Refining a minibinder against maintenance of carboxysome distribution protein A

A tryptophan stands out from a largely helical site on the target, maintenance of carboxysome distribution protein A from Halothiobacillus neapolitanus. It belongs to a nonpolar patch bordered by arginines, which a 72-residue minibinder covers with its second and third helices. All structures and binding changes here are computed, and none has been checked by experiment.

Target sequence: MASNKAFTLAVANLKGGCGKTTISTNISAGLTQRGRVGLVDADPQGALKHWVDWGSKEADAQVPVLYSDHTDPVQNLKLAQPNHDFVVVDCPPSLDMAITCQLMIECDFILIPVLPSPLDLWASTQTIEMIESARKTNPKLKAALVLNQTEPRSAMTRAMQTTIERLGVPVLTTSVRRRAVYRNAVVEGVSVFQLGARGRSAADEINQILNEVIPS

Starting binder: GAQPYIDMPKDVIERFKAAKNDDEYADLFTEFMMIVLKYLKLNKGEDNTAAEAKFSELWQEIERVYDEKLAQ

This is the structural model for those sequences.
Amino acid sequence: MASNKAFTLAVANLKGGCGKTTISTNISAGLTQRGRVGLVDADPQGALKHWVDWGSKEADAQVPVLYSDHTDPVQNLKLAQPNHDFVVVDCPPSLDMAITCQLMIECDFILIPVLPSPLDLWASTQTIEMIESARKTNPKLKAALVLNQTEPRSAMTRAMQTTIERLGVPVLTTSVRRRAVYRNAVVEGVSVFQLGARGRSAADEINQILNEVIPS
Amino acid sequence: GAQPYIDMPKDVIERFKAAKNDDEYADLFTEFMMIVLKYLKLNKGEDNTAAEAKFSELWQEIERVYDEKLAQ
């Protein structure tokens, strides 16, 4: 019976270059203030290990636990779920479609980062189709787009939202803005939550996204 | 076949240059995005490489025009 397993959130897009890993790592870091967090790296190359050094430099920081030891990311997910309150799955676009669908069957929510352009929005429809397929087995699965690397462009933001609405696809009201601090956090091997005042605006928008995604 | 949807977006650049307020810009962004999405949906499974390259070029130009107007 799965009623006691972690709330499981996957960050996925079948198109690369959408900022998925930056969102995954910062979402995971933000969730540590709400409970124990597991982070599953589904990238076959395992590059996230080199980025995650979140607790070793700051003695009092609670950090996500990285699960990347198995080559099968479904095994890593099933290992993480009973040990945490939240699990975040970072799904790379290179992951086999059958394995991606297996991961989605185990999730509560899929967050789909999308760059603010029509071609990137079109590419996200393939990810949405996979989610609809997973819903045949996991009917509770929810999903939403999150606009990423946005500029302060009110007309474009309204147009993106109108277009997504006409597609019948849920989208978060909070966007992830293009900010140097997200890039700087990656270079420093930390999250925006570990950057103090420099990271506050970025951390605030990540927290707003979590308020939209995580049930009360 | 022919590329009627690719040729249609050419007028959008001139309409962006003529637009004067955020409501007009939003309508034009929405129109362009719907044209692109409709084209790709109708041609799903086809080789859309040339069309996507043209849409990307037009989108980048539209972004440049809009950003210039924001800076004024």

Residues numbered up to 72 below are the binder's, and those above 100 are the target's. Initially, binder F29 and M33 share the surface formed by target P118, A155, M156, A159, M160 and T163, while L37, L40 and K41 meet the tryptophan, W122. Acidic binder residues pair with target R153 and R158. Each variant is built on, and compared with, the best design so far, called the reference.

If F29->E/T30->E/K41->M were made, predicted binding would be about the same. E29 gives up the phenylalanine's nonpolar contacts for a salt bridge with target R153, E30 pairs with R166, and M41 stays against W122. The new charge pairs may offset the lost packing. The starting design remains the reference.

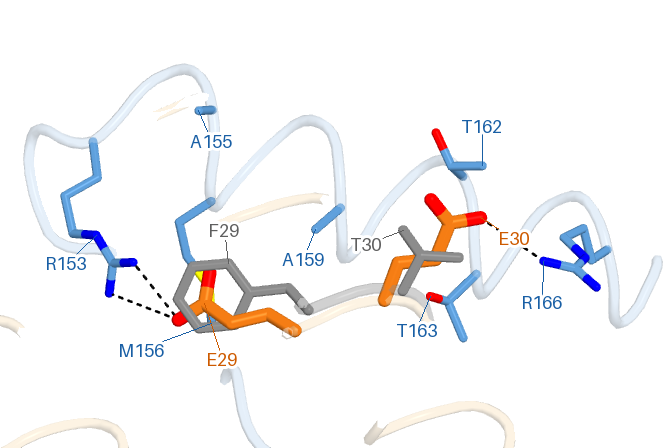
T30->E and F29->E near target R153, A159 and R166, with old side chains in gray, new ones in orange and target residues in blue. Here and below, any dashes link polar atoms that lie close in one sampled model; the text goes by what most predictions agree on, which may be fewer bonds.

Were the binder to take on K10->E/F29->P/M33->I, the expected result would be weaker binding, so the set is dropped. Position 10 has no steady target contact, and I33 keeps the methionine's partners, but P29 retains only M156. Proline lacks the backbone hydrogen that a helix needs, which makes it a plausible cause, though this variant does not isolate it.

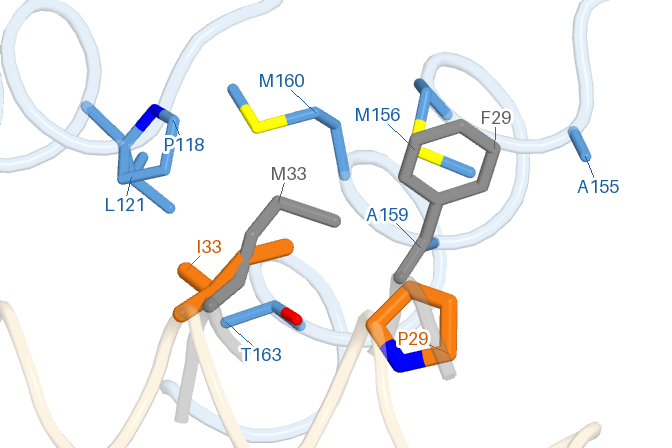
M33->I and F29->P with target P118, M156, A159 and M160.

For the binder carrying M34->S/K44->Y/D67->E, modelled association is on par with the reference, which stays. Y44 exchanges a salt bridge with target E129 for packing against W122 and Q126 and a hydrogen bond to the latter. E67 loses R153, and position 34 remains peripheral. Gains and losses may cancel.

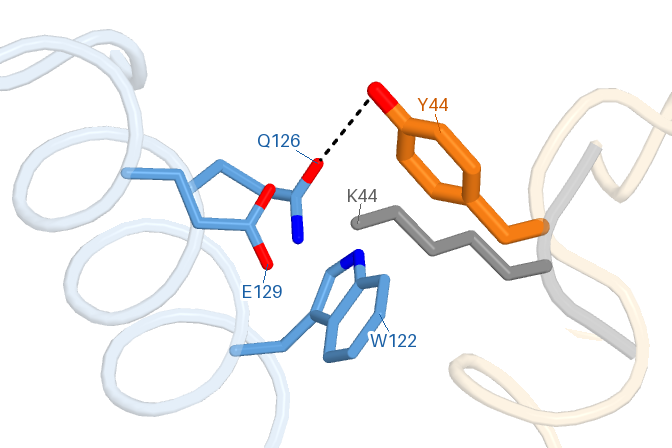
K44->Y with target W122, Q126 and E129.

The affinity prediction for K41->Y/S56->A is a slight improvement, and this variant becomes the reference. Y41 lies against target W122 as the lysine did, and position 56 still only grazes L119. An aromatic ring can suit a tryptophan neighbor, and alanine favors a helix more than serine does, but the unchanged contacts single out neither mutation.

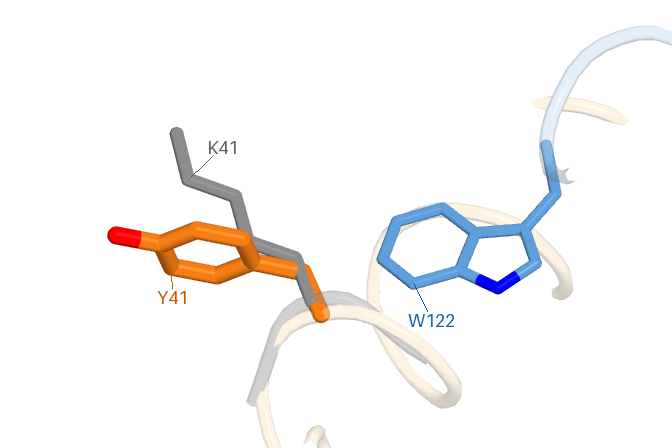
K41->Y beside target W122.

D22->W/F29->L/Y41->M gives no real change in predicted binding and is not kept. W22 rests on target A155 in place of the aspartate's hydrogen bonds to S154 and R158. L29 holds M156 and A159 but loses A155, while M41 reaches L167 as well as W122. The added nonpolar contact seems only to balance what is lost.

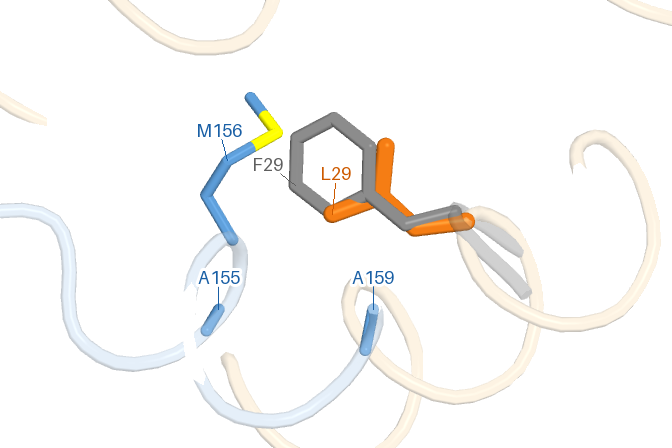
F29->L with target A155, M156 and A159.

Judged against the reference, the A26->T variant's modelled hold is probably looser, so alanine stays. Threonine extends from target A155 to R158 and A159 and forms a hydrogen bond with R158. Meanwhile, binder D22 and D23 lose their links to that arginine, and F32 leaves P118. A residue can gain contacts without the whole interface benefiting.

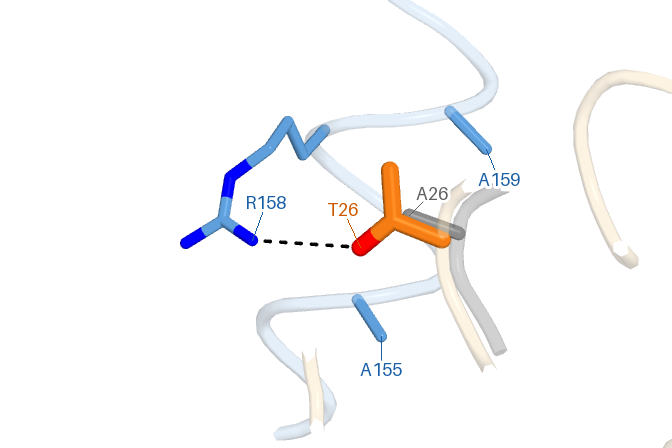
A26->T with target A155, R158 and A159.

If E52->W were made, binding would be expected to suffer, and the mutation is set aside. W52 keeps target L119 and adds W122, yet at the other end of the site D22 loses its hydrogen bonds and E63 its salt bridge with R153. The bulky ring may shift how the binder sits.

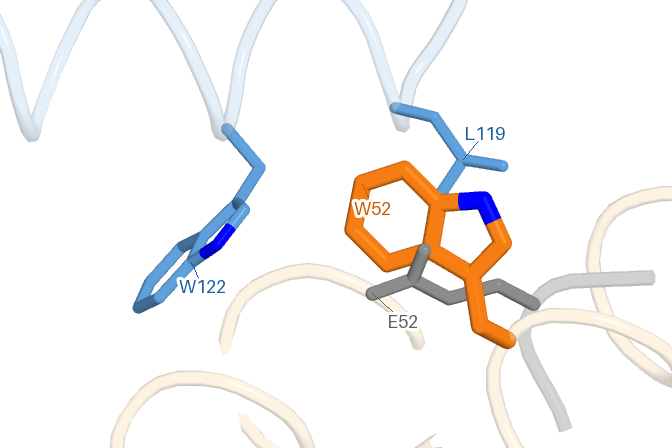
E52->W with target L119 and W122.

Were the binder to take on M33->L, computed binding would hardly move, so the reference stands. Leucine touches the same target residues, P118, A159, M160 and T163, suggesting that this patch accepts another nonpolar side chain of similar size. Nearby, L37 gains L121 and F32 loses P118.

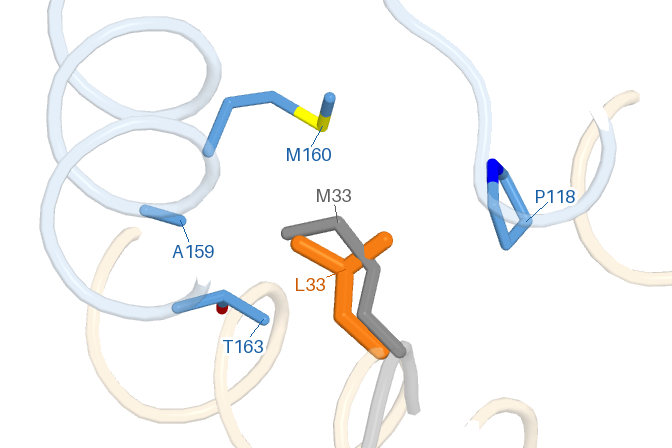
M33->L with target P118, A159, M160 and T163.

For the binder carrying A26->V/E63->Q, association is predicted to be disfavored, and neither mutation is kept. V26 spreads from target A155 onto R158 and A159, while D22 loses its hydrogen bonds. Neutral Q63 keeps M156 but cannot form the salt bridge with R153. Either mutation could be responsible.

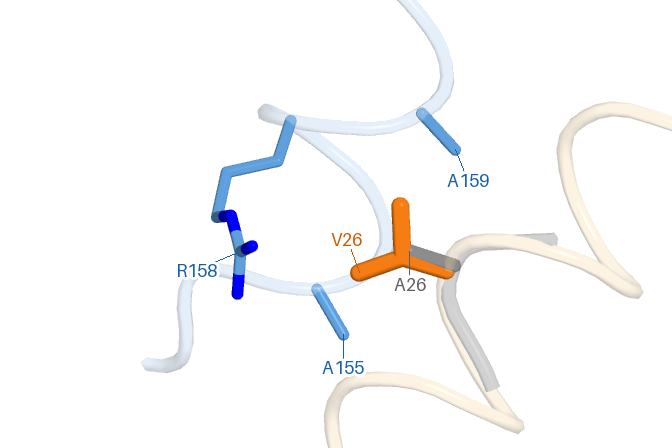
A26->V with target A155, R158 and A159.

Computed affinity for M33->I shows a slight improvement, making this the new reference. Isoleucine keeps target P118, A159, M160 and T163, and binder E63 gains packing against R153. The branched, less flexible side chain may fit a little differently, but its contacts do not explain the gain.

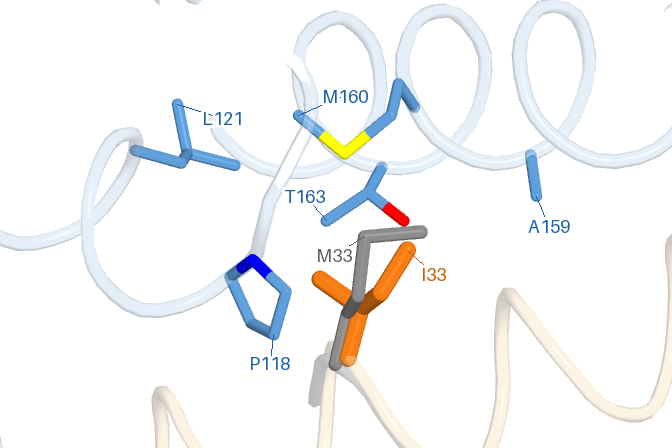
M33->I with target P118, L121, A159, M160 and T163.

P9->T/A26->E/I62->L is predicted to make a better binder, and all three mutations are carried forward. E26 leaves target A155 to lie against R158 and A159, forming a salt bridge with R158 as D22 and D23 let go of it. Positions 9 and 62 make no lasting target contact before or after. The new charge pair is the most visible explanation, although the other mutations could act through the binder's fold.

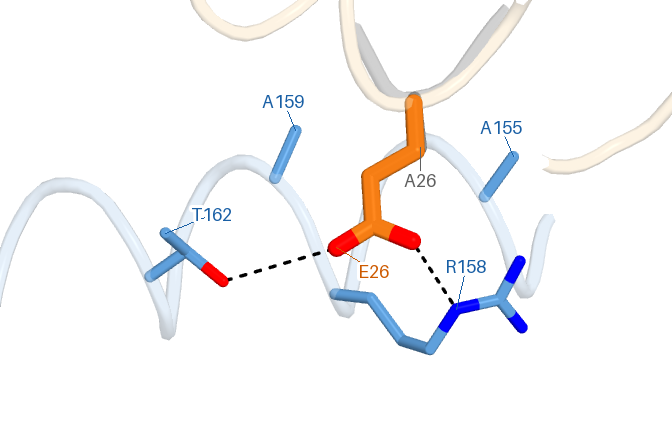
A26->E with target A155, R158, A159 and T162.

Against this new reference, the F29->L/I33->R/E52->K variant's predicted hold is looser, and it is discarded. L29 and R33 both lose target A159, R33 forms a hydrogen bond with the backbone of P116, and K52 stays on L119. Binder E63 and Y66 also lose contacts with R153. Placing a charge against nonpolar P118 and M160 may cost more than a hydrogen bond repays, though the arginine is not tested alone.

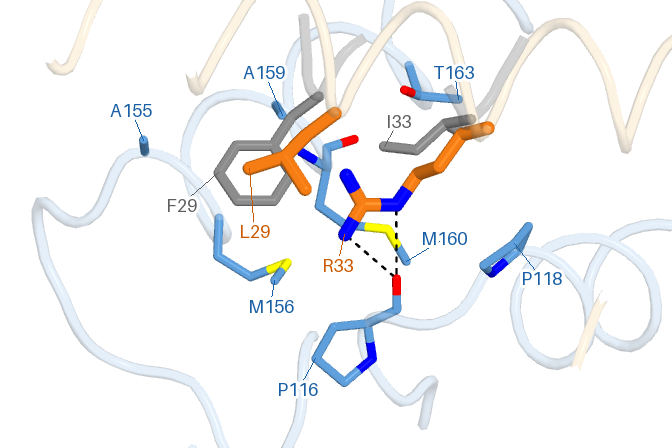
I33->R and F29->L with target P116, P118, M156 and M160.

If E26->A/F29->M/E63->Q were made, modelled binding would weaken slightly, so the reference holds. A26 and Q63 give up the salt bridges with target R158 and R153, and M29 loses A159. Binder D22 and D23 return to R158, perhaps softening the loss, while Y66 and D67 part from R153.

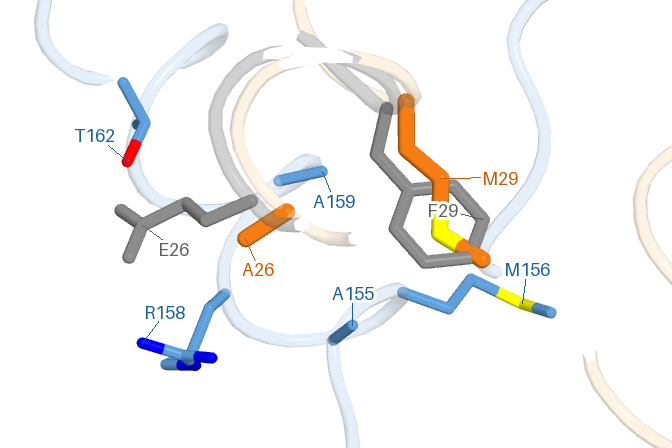
E26->A and F29->M with target A155, M156, R158 and A159.

Were the binder to take on D7->N/E52->M/D67->Y, predicted binding would stay level, and the set is not adopted. Position 7 has no stable partner on the target, and M52 covers L119 as glutamate did. Positions 63 and 67 both lose their salt bridges with R153, which suggests that these bridges are dispensable here.

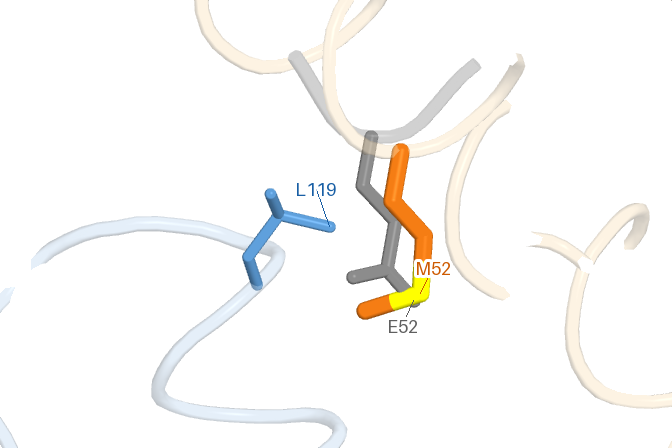
E52->M beside target L119.

With D22->Q/D67->E, computed association matches the reference, which is retained. Position 22 only brushes target A155 and R158 in either form. E67 keeps its charge but loses R153, and E63 moves from R153 to M156, again at no apparent cost.

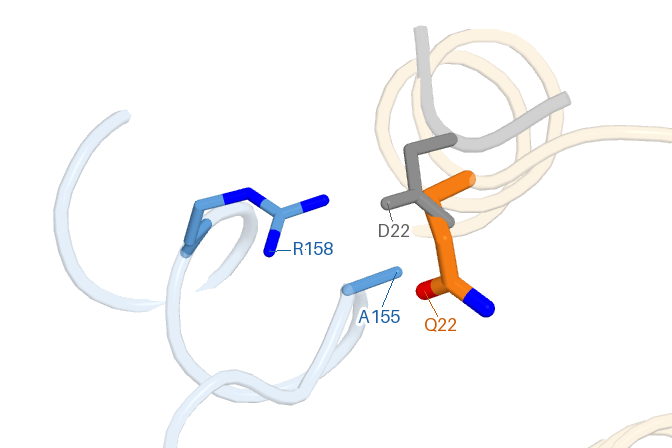
D22->Q near target A155 and R158.

The affinity prediction for Y41->K shows no departure from the reference, so tyrosine stays. Lysine's long carbon chain lies against target W122 where the ring did. This single reversal suggests that position 41 need not be aromatic, and cautions against crediting tyrosine alone for the earlier gain.

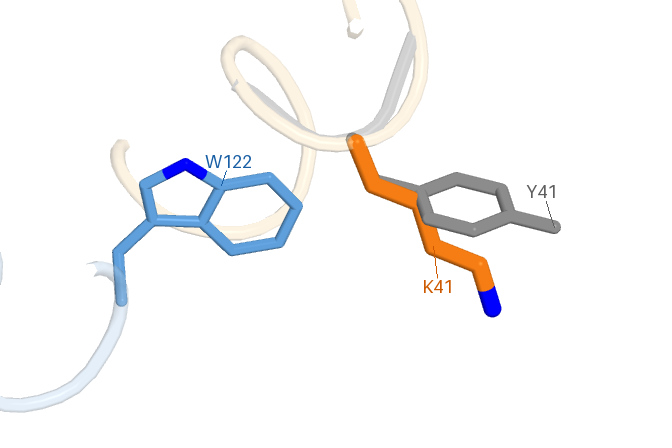
Y41->K beside target W122.

E26->V/F29->M/D67->Y leaves expected binding about the same and is not carried forward. V26 contacts target A155, R158 and A159 without a salt bridge, M29 loses A159, and Y67 trades R153 for M156. Binder D22 now pairs with R158 and may stand in for E26. Valine at 26 thus appears tolerable in some combinations.

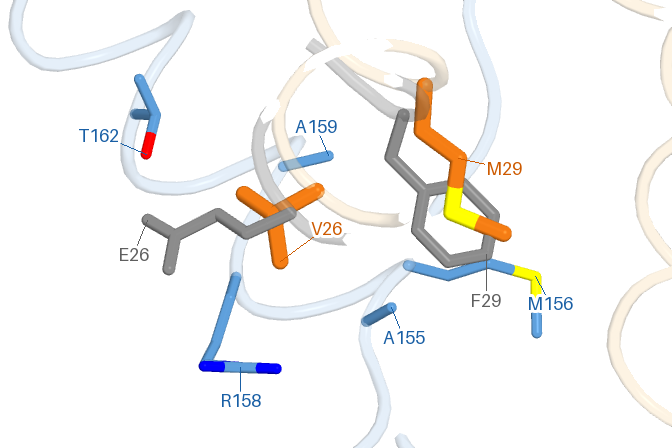
E26->V and F29->M with target A155, M156, R158 and A159.

Compared with the reference, the D7->N/I33->L/E52->M variant's modelled hold is neither firmer nor looser, so nothing is adopted. L33 keeps the isoleucine's partners, M52 keeps target L119, and N7 stays out of the interface. As with the earlier leucine at 33, F32 loses P118 without an evident penalty.

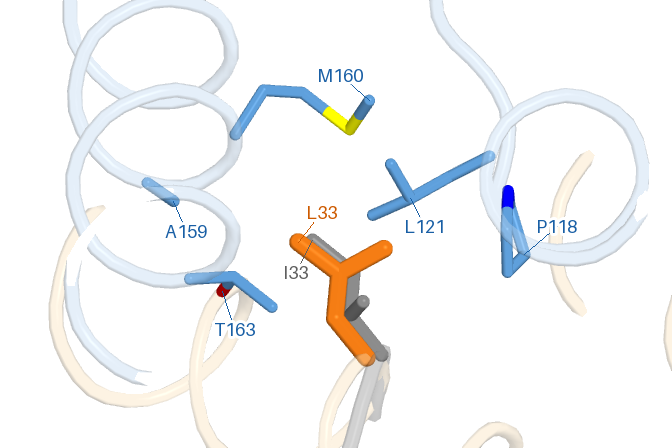
I33->L with target P118, L121, A159, M160 and T163.

If I33->M were made, predicted binding would be essentially untouched, and isoleucine remains. Methionine covers the same patch, although F29 loses target A155 and F32 loses P118. Isoleucine's earlier slight advantage does not show here, so it may be marginal or depend on the surrounding sequence.

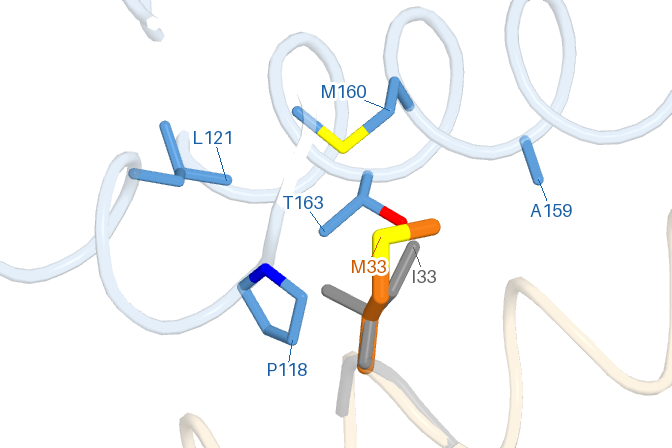
I33->M with target P118, L121, A159, M160 and T163.

The best design overall carries P9->T/A26->E/M33->I/K41->Y/S56->A/I62->L. It is predicted to bind far better than the starting design, and its interface is modelled with confidence.

Final binder: GAQPYIDMTKDVIERFKAAKNDDEYEDLFTEFIMIVLKYLYLNKGEDNTAAEAKFAELWQELERVYDEKLAQ

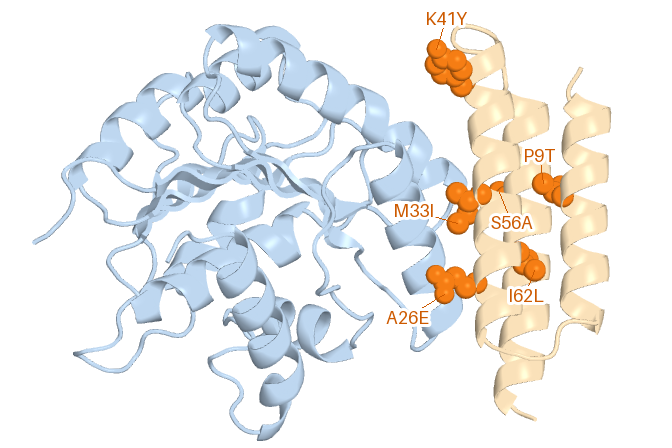
The final complex, with the target in pale blue, the binder in pale orange and side chains that differ from the start as orange spheres.

On this target, the predictions favor a nonpolar helical face with charged partners around its edge. At the center, binder F29 covers target A155, M156 and A159, while position 33 meets P118, A159, M160 and T163 and suits isoleucine, leucine or methionine. Binder F32, V36 and W59 also surround P118, and L37 and L40 meet W122, though none of these is varied. Position 41 can meet W122 with tyrosine, lysine or methionine, and position 52 can cover L119 with glutamate or methionine.

At the edge, the predictions favor an acidic partner for target R158, supplied by E26 in the best design. The salt bridges from K44 to target E129 and from E63 and D67 to target R153 appear more negotiable, although both variants containing Q63 fare worse. The predictions argue against tryptophan at 52, probably against threonine at 26 and, on the evidence of combined mutations only, against proline at 29 and arginine in the nonpolar patch at 33.